User: The target is a phage tail assembly chaperone from Marinobacterium.

Target sequence: MADLTRDQVLTADDRKTKTVKVDEWGKGATLTVITWNAKQRDQFDTYVYETKDDDKNLRSLFVAISVIDPETRKQKFTLQDIEALNDKAEAPLTRLWEAAMELNPVLTSQFEEIAKNS

Starting minibinder: MSLAVKFKEEEDAKEFEEIAELLIEILKEAHSEEGKELRRKLKEKFEKGEATLEDLLEALDFLIEVFGPHSPFAYLKLEYYKSKVKKLIKKQQ

Co-folded model of the target and the binder:
Amino acid sequence: MADLTRDQVLTADDRKTKTVKVDEWGKGATLTVITWNAKQRDQFDTYVYETKDDDKNLRSLFVAISVIDPETRKQKFTLQDIEALNDKAEAPLTRLWEAAMELNPVLTSQFEEIAKNS
Amino acid sequence: MSLAVKFKEEEDAKEFEEIAELLIEILKEAHSEEGKELRRKLKEKFEKGEATLEDLLEALDFLIEVFGPHSPFAYLKLEYYKSKVKKLIKKQQ
Repeated sequence: MADLTRDQVLTADDRKTKTVKVDEWGKGATLTVITWNAKQRDQFDTYVYETKDDDKNLRSLFVAISVIDPETRKQKFTLQDIEALNDKAEAPLTRLWEAAMELNPVLTSQFEEIAKNS
Repeated sequence: MSLAVKFKEEEDAKEFEEIAELLIEILKEAHSEEGKELRRKLKEKFEKGEATLEDLLEALDFLIEVFGPHSPFAYLKLEYYKSKVKKLIKKQQ
């Protein structure tokens, strides 16, 4: 069994991006979504815990967390932007959300865990 | 041998099959009698090449009802596949 070094773990290229066309927001405009790091997952979990509402903001939350500047990989939106994103046209938001879901799949083990606790 | 639903694109048929297989797998975790029966029916139809896009929607609606209230992640993922199935239905029309 090969055991990785600290440096091998920290330098491994483990994130993927996808470019999404958002022409509704500018001719030829694109945005970039990325596979989440631990910080982005924590943002999702924290928001869900703090709102206590399984509500209608989840798609915009997912988009706000997932969209990054492709050059710096810093998040383009903050969680304060969720309500404004909810006011945007549905079609480009849906395309962004779907692309982000493709990059950040949910494991079937999560359904097993939910079933055990229900 | 062939799917009950016909697709113009080979990639759409592959997407249909991948979604069906995923839903059959997720349904293993729906332990109610309704869930067990739904899985048995879908799996049988899929293996015979008789599963339809409407069969996938039925499974998705059930899974959203069962798992969605307990996990925002599960809700979003199931809604994502529901959106994909609806797009496939629209392509057939």

All structures and binding effects here come from computation, not measurement.

The first step is A74->P in the binder's helix 4, where alanine packs against target F111. What happens?

Expert: It is predicted to destabilize the complex, and no reliable binding pose emerges. Proline lacks a backbone NH and probably distorts this part of the helix.

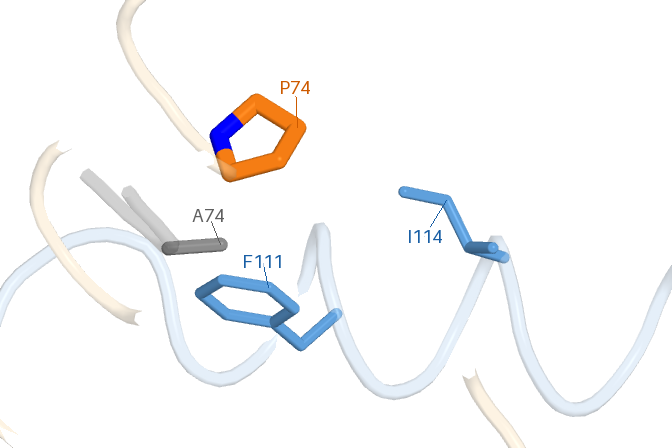
A74->P near target F111 and I114, with the old side chain gray, the new one orange and target residues blue. Each close-up shows one of several predicted models, with close polar atoms joined by dashes; the text goes by what most predictions agree on, which may be fewer bonds.

User: What about L76->P? This helix 4 leucine touches target F44, L58, R59, F62, W97 and M101.

Expert: The edit is computed to be unfavorable, again without a dependable pose. Proline likely disrupts the helix where it faces a largely hydrophobic patch.

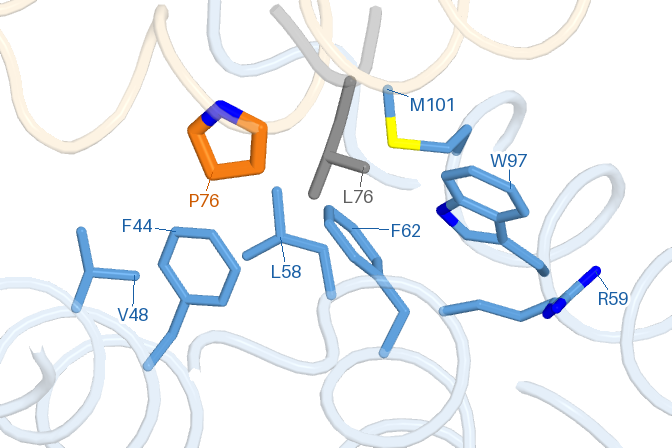
L76->P with target F44, L58, F62, W97 and M101.

User: And L76->A, at the same patch?

Expert: Predicted stability is about unchanged, so the starting design remains the current lead. Alanine still reaches target F44, L58 and F62, while neighboring contacts shift. An intact helix may matter more here than leucine's full bulk.

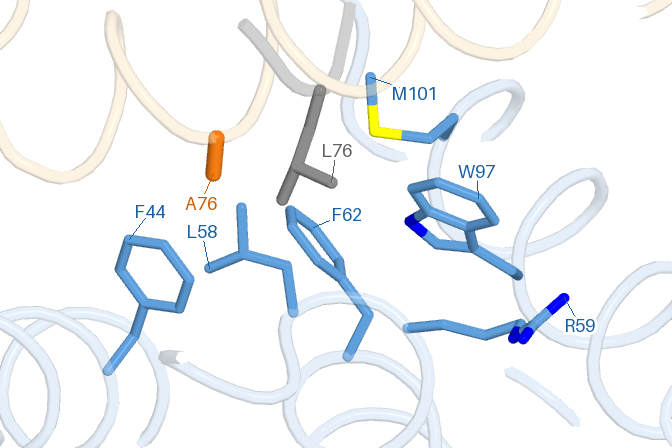
L76->A with target F44, L58 and F62.

User: How does L76->F fare there?

Expert: Phenylalanine is predicted to destabilize the complex and leaves the pose uncertain. Since alanine is tolerated, the likely problem is a rigid ring too large for the space.

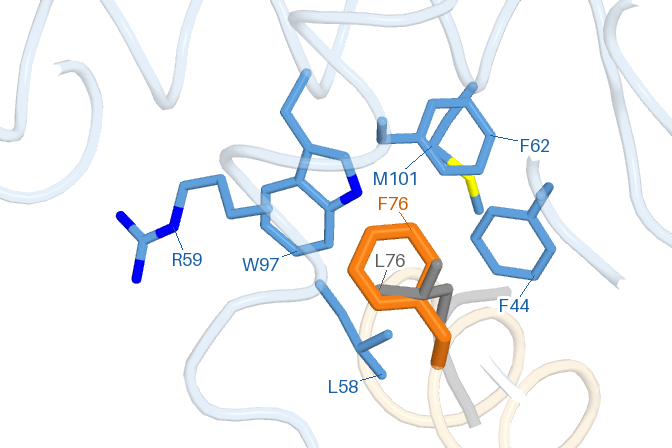
L76->F among target F44, L58, F62 and W97.

User: Next is H31->K, in a binder loop where histidine only grazes target A115.

Expert: The computed effect is essentially neutral, and the edit is not kept. Lysine makes no lasting target contact, suggesting that this position contributes little.

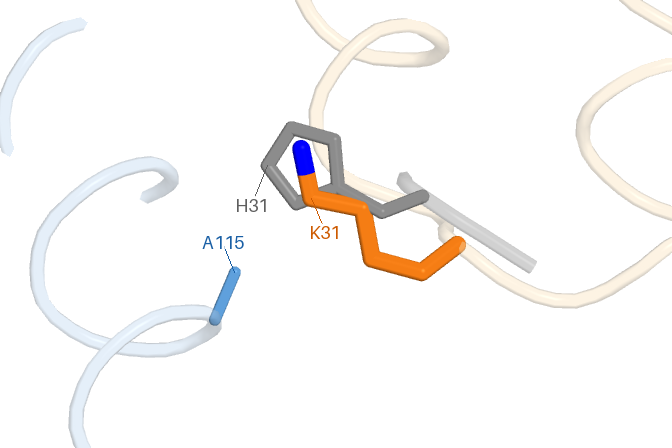
H31->K beside target A115.

User: What about K77->R with Y80->D, both in helix 4? K77 rests on target V106. Y80 lies against target W97, E98, M101 and E102, hydrogen bonding to E102.

Expert: Together they are computed to be unfavorable, with no trustworthy pose. Aspartate removes the ring and brings negative charge toward two target glutamates, a plausible cause, though arginine's share cannot be separated.

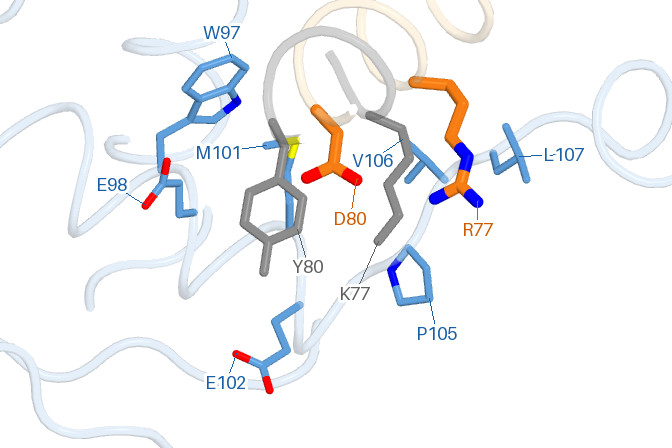
Y80->D and K77->R with target W97, E98, M101, E102 and V106.

User: In helix 1, binder E29 touches target F111 and E112, close to the latter's negative charge. What does E29->Y do?

Expert: It is predicted to stabilize the complex greatly, and this design becomes the current lead. Tyrosine touches the same two residues, probably removing repulsion while offering F111 an aromatic partner. Binder E25 also gains contact with target T108, although binder E79 loses its salt bridge to target R59.

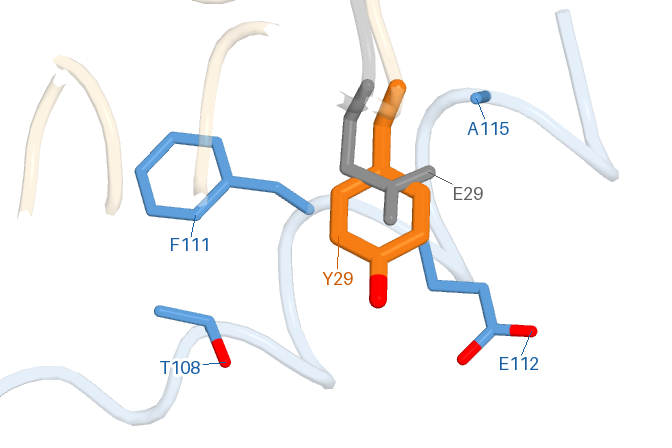
E29->Y with target T108, F111, E112 and A115.

User: Then F73->G? This helix 4 ring sits against target W36, R41, F44 and F62.

Expert: The result is computed to be strongly unfavorable, and the binder has no convincing pose. Glycine likely leaves the aromatic pocket empty and loosens the helix.

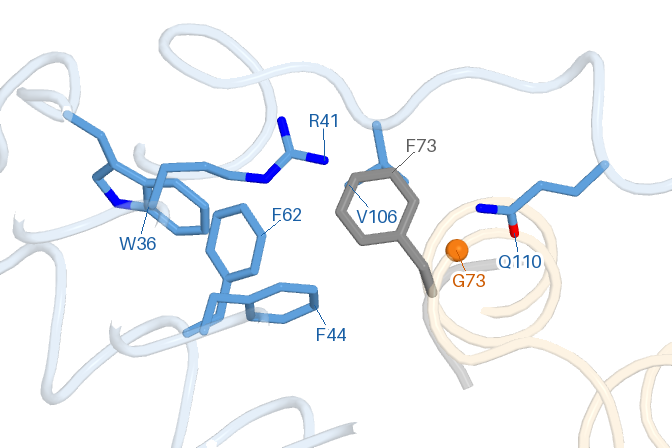
F73->G with target W36, R41, F44 and F62.

User: Farther along helix 4, S83 hydrogen bonds to target E98. How about S83->R?

Expert: This edit is predicted to stabilize the complex and joins the current lead. Arginine forms a salt bridge with E98, which apparently outweighs its proximity to the positive target R59.

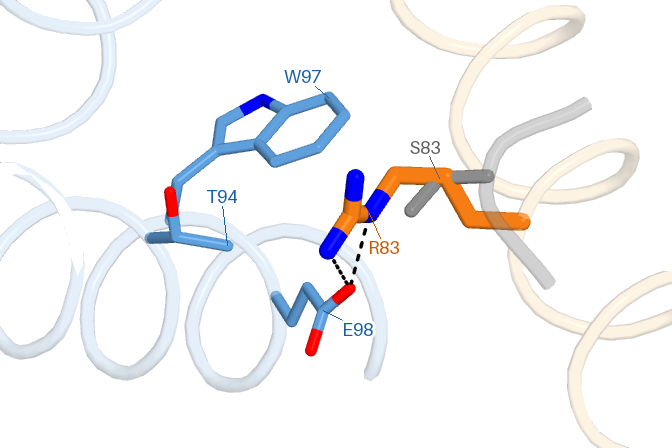
S83->R near target T94, W97 and E98.

User: The next step combines L22->S in helix 1 with K77->Q. Both old residues touch target V106, and K77 also contacts target M101 and hydrogen bonds to the backbone of target N104.

Expert: The pair is computed to be favorable, and both edits enter the current lead. S22 only brushes target T108. Q77 packs against target M101, P105 and V106 and hydrogen bonds to the V106 backbone. A neutral amide may suit this loop better than a charge, but this step alone cannot assign credit.

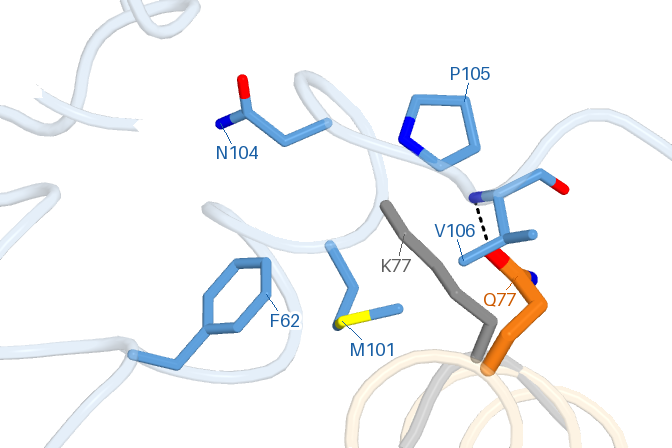
K77->Q with target M101, N104, P105 and V106.

User: What about I26->L in helix 1, where isoleucine contacts target T108 and F111?

Expert: A large destabilization of the complex is predicted. Leucine keeps F111 but loses T108, and binder F67 and H70 lose contact with target A115 and S118, respectively. Isoleucine's branching near the backbone may be what fits this surface.

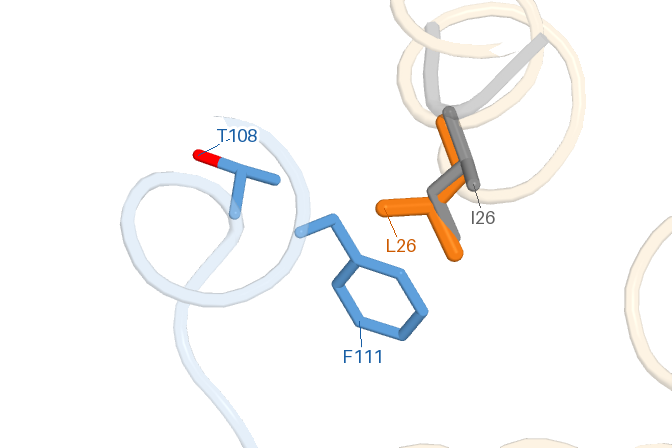
I26->L against target T108 and F111.

User: And Y80->F? The tyrosine still packs against target W97, E98, M101 and E102, with its hydrogen bond to E102.

Expert: That is computed to be unfavorable. Phenylalanine retains all four neighbors but cannot form the hydrogen bond, so the hydroxyl appears to matter.

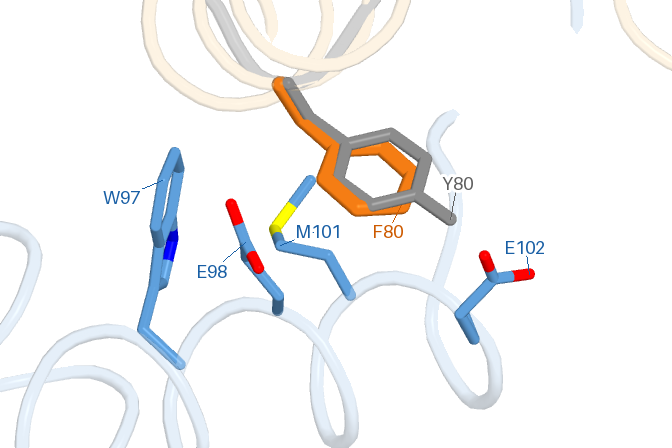
Y80->F with target W97, E98, M101 and E102.

User: What if Q77->K restores lysine? Glutamine currently touches target M101, P105 and V106 and bonds to the V106 backbone.

Expert: The reversal is predicted to destabilize the complex sharply. Lysine keeps the backbone bond and touches target V106 and F111, but loses M101 and P105, while binder F73 loses target F62. With S22 unchanged, this supports glutamine as the useful half of the earlier pair, probably through its packing.

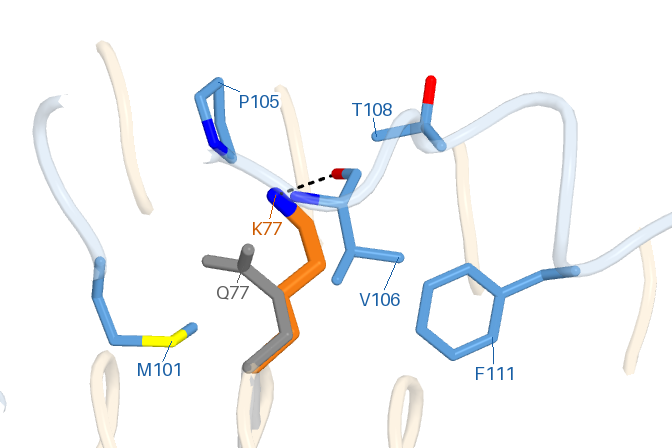
Q77->K with target M101, P105, V106 and F111.

User: Now F46->L with F73->K. F46, in helix 2, has no stable target contact, whereas F73 touches target W36, R41, F44, F62, N104 and V106.

Expert: The combination is computed to be highly unfavorable. L46 also stays off the target. K73 retains only F44 and V106 and puts positive charge near R41. Losing the ring is the likely cause, as with glycine, though L46 could affect the binder's fold.

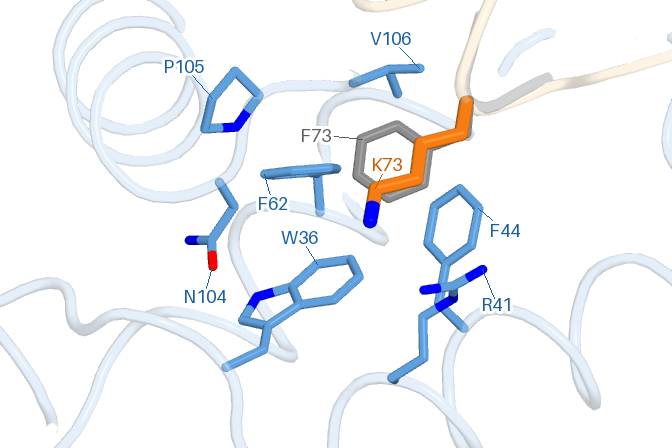
F73->K with target W36, R41, F44, F62 and V106.

User: How about Q77->S, replacing the glutamine that lies against target M101, P105 and V106?

Expert: Serine is predicted to destabilize the complex by a wide margin. It touches only V106 and loses the backbone hydrogen bond. It seems too short, so being neutral and polar is not enough.

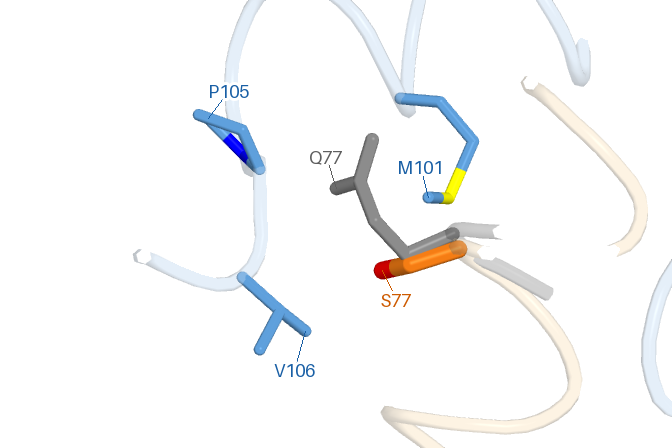
Q77->S beside target M101, P105 and V106.

User: What about A74->T with K84->M, both in helix 4? A74 contacts target F111, and K84 forms a salt bridge with target E102.

Expert: These edits are computed to be very unfavorable. T74 touches target F111 and I114, while M84 rests on target E98 without the salt bridge. Binder I26, F67 and H70 each lose a contact. Crowding by threonine, the lost charge pair, or both could be responsible.

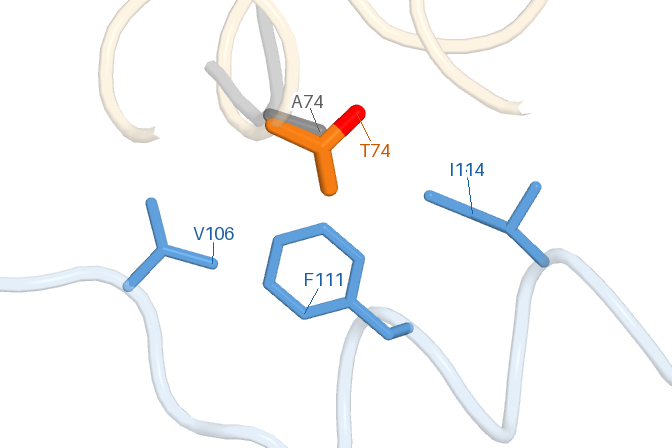
A74->T with target V106, F111 and I114.

User: Which design is best overall, and what does this target want?

Expert: The best carries L22->S, E29->Y, K77->Q and S83->R. It has a confidently modelled interface and is predicted to form a much more stable complex than the starting design.

Its sequence: MSLAVKFKEEEDAKEFEEIAESLIEILKYAHSEEGKELRRKLKEKFEKGEATLEDLLEALDFLIEVFGPHSPFAYLQLEYYKRKVKKLIKKQQ

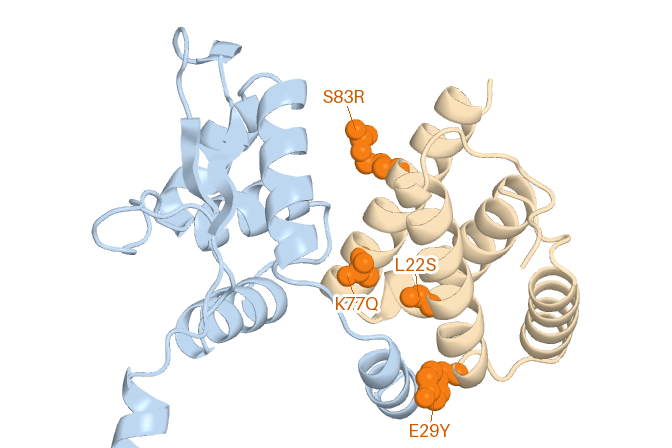
The final complex, with the target pale blue, the binder pale orange and side chains that differ from the start as orange spheres.

The predictions favor an intact binder helix 4 along the target's hydrophobic surface. Binder position 73 suits an aromatic ring against target W36, F44 and F62, while 76 accepts leucine or alanine. At 77, glutamine fits the target loop at P105 and V106 better than lysine or serine.

Target E98 and E102 favor hydrogen bond donors and positive charges: binder Y80 and R83, with K84 and K87 also forming modelled salt bridges. Around target F111, the preferred binder residues are isoleucine at 26, tyrosine at 29 and, more tentatively, a small alanine at 74.

In the binder, the predictions argue against proline at 74 or 76, phenylalanine at 76, leucine at 26, losing the ring at 73 or the hydroxyl at 80, and placing negative charge beside the target's glutamates.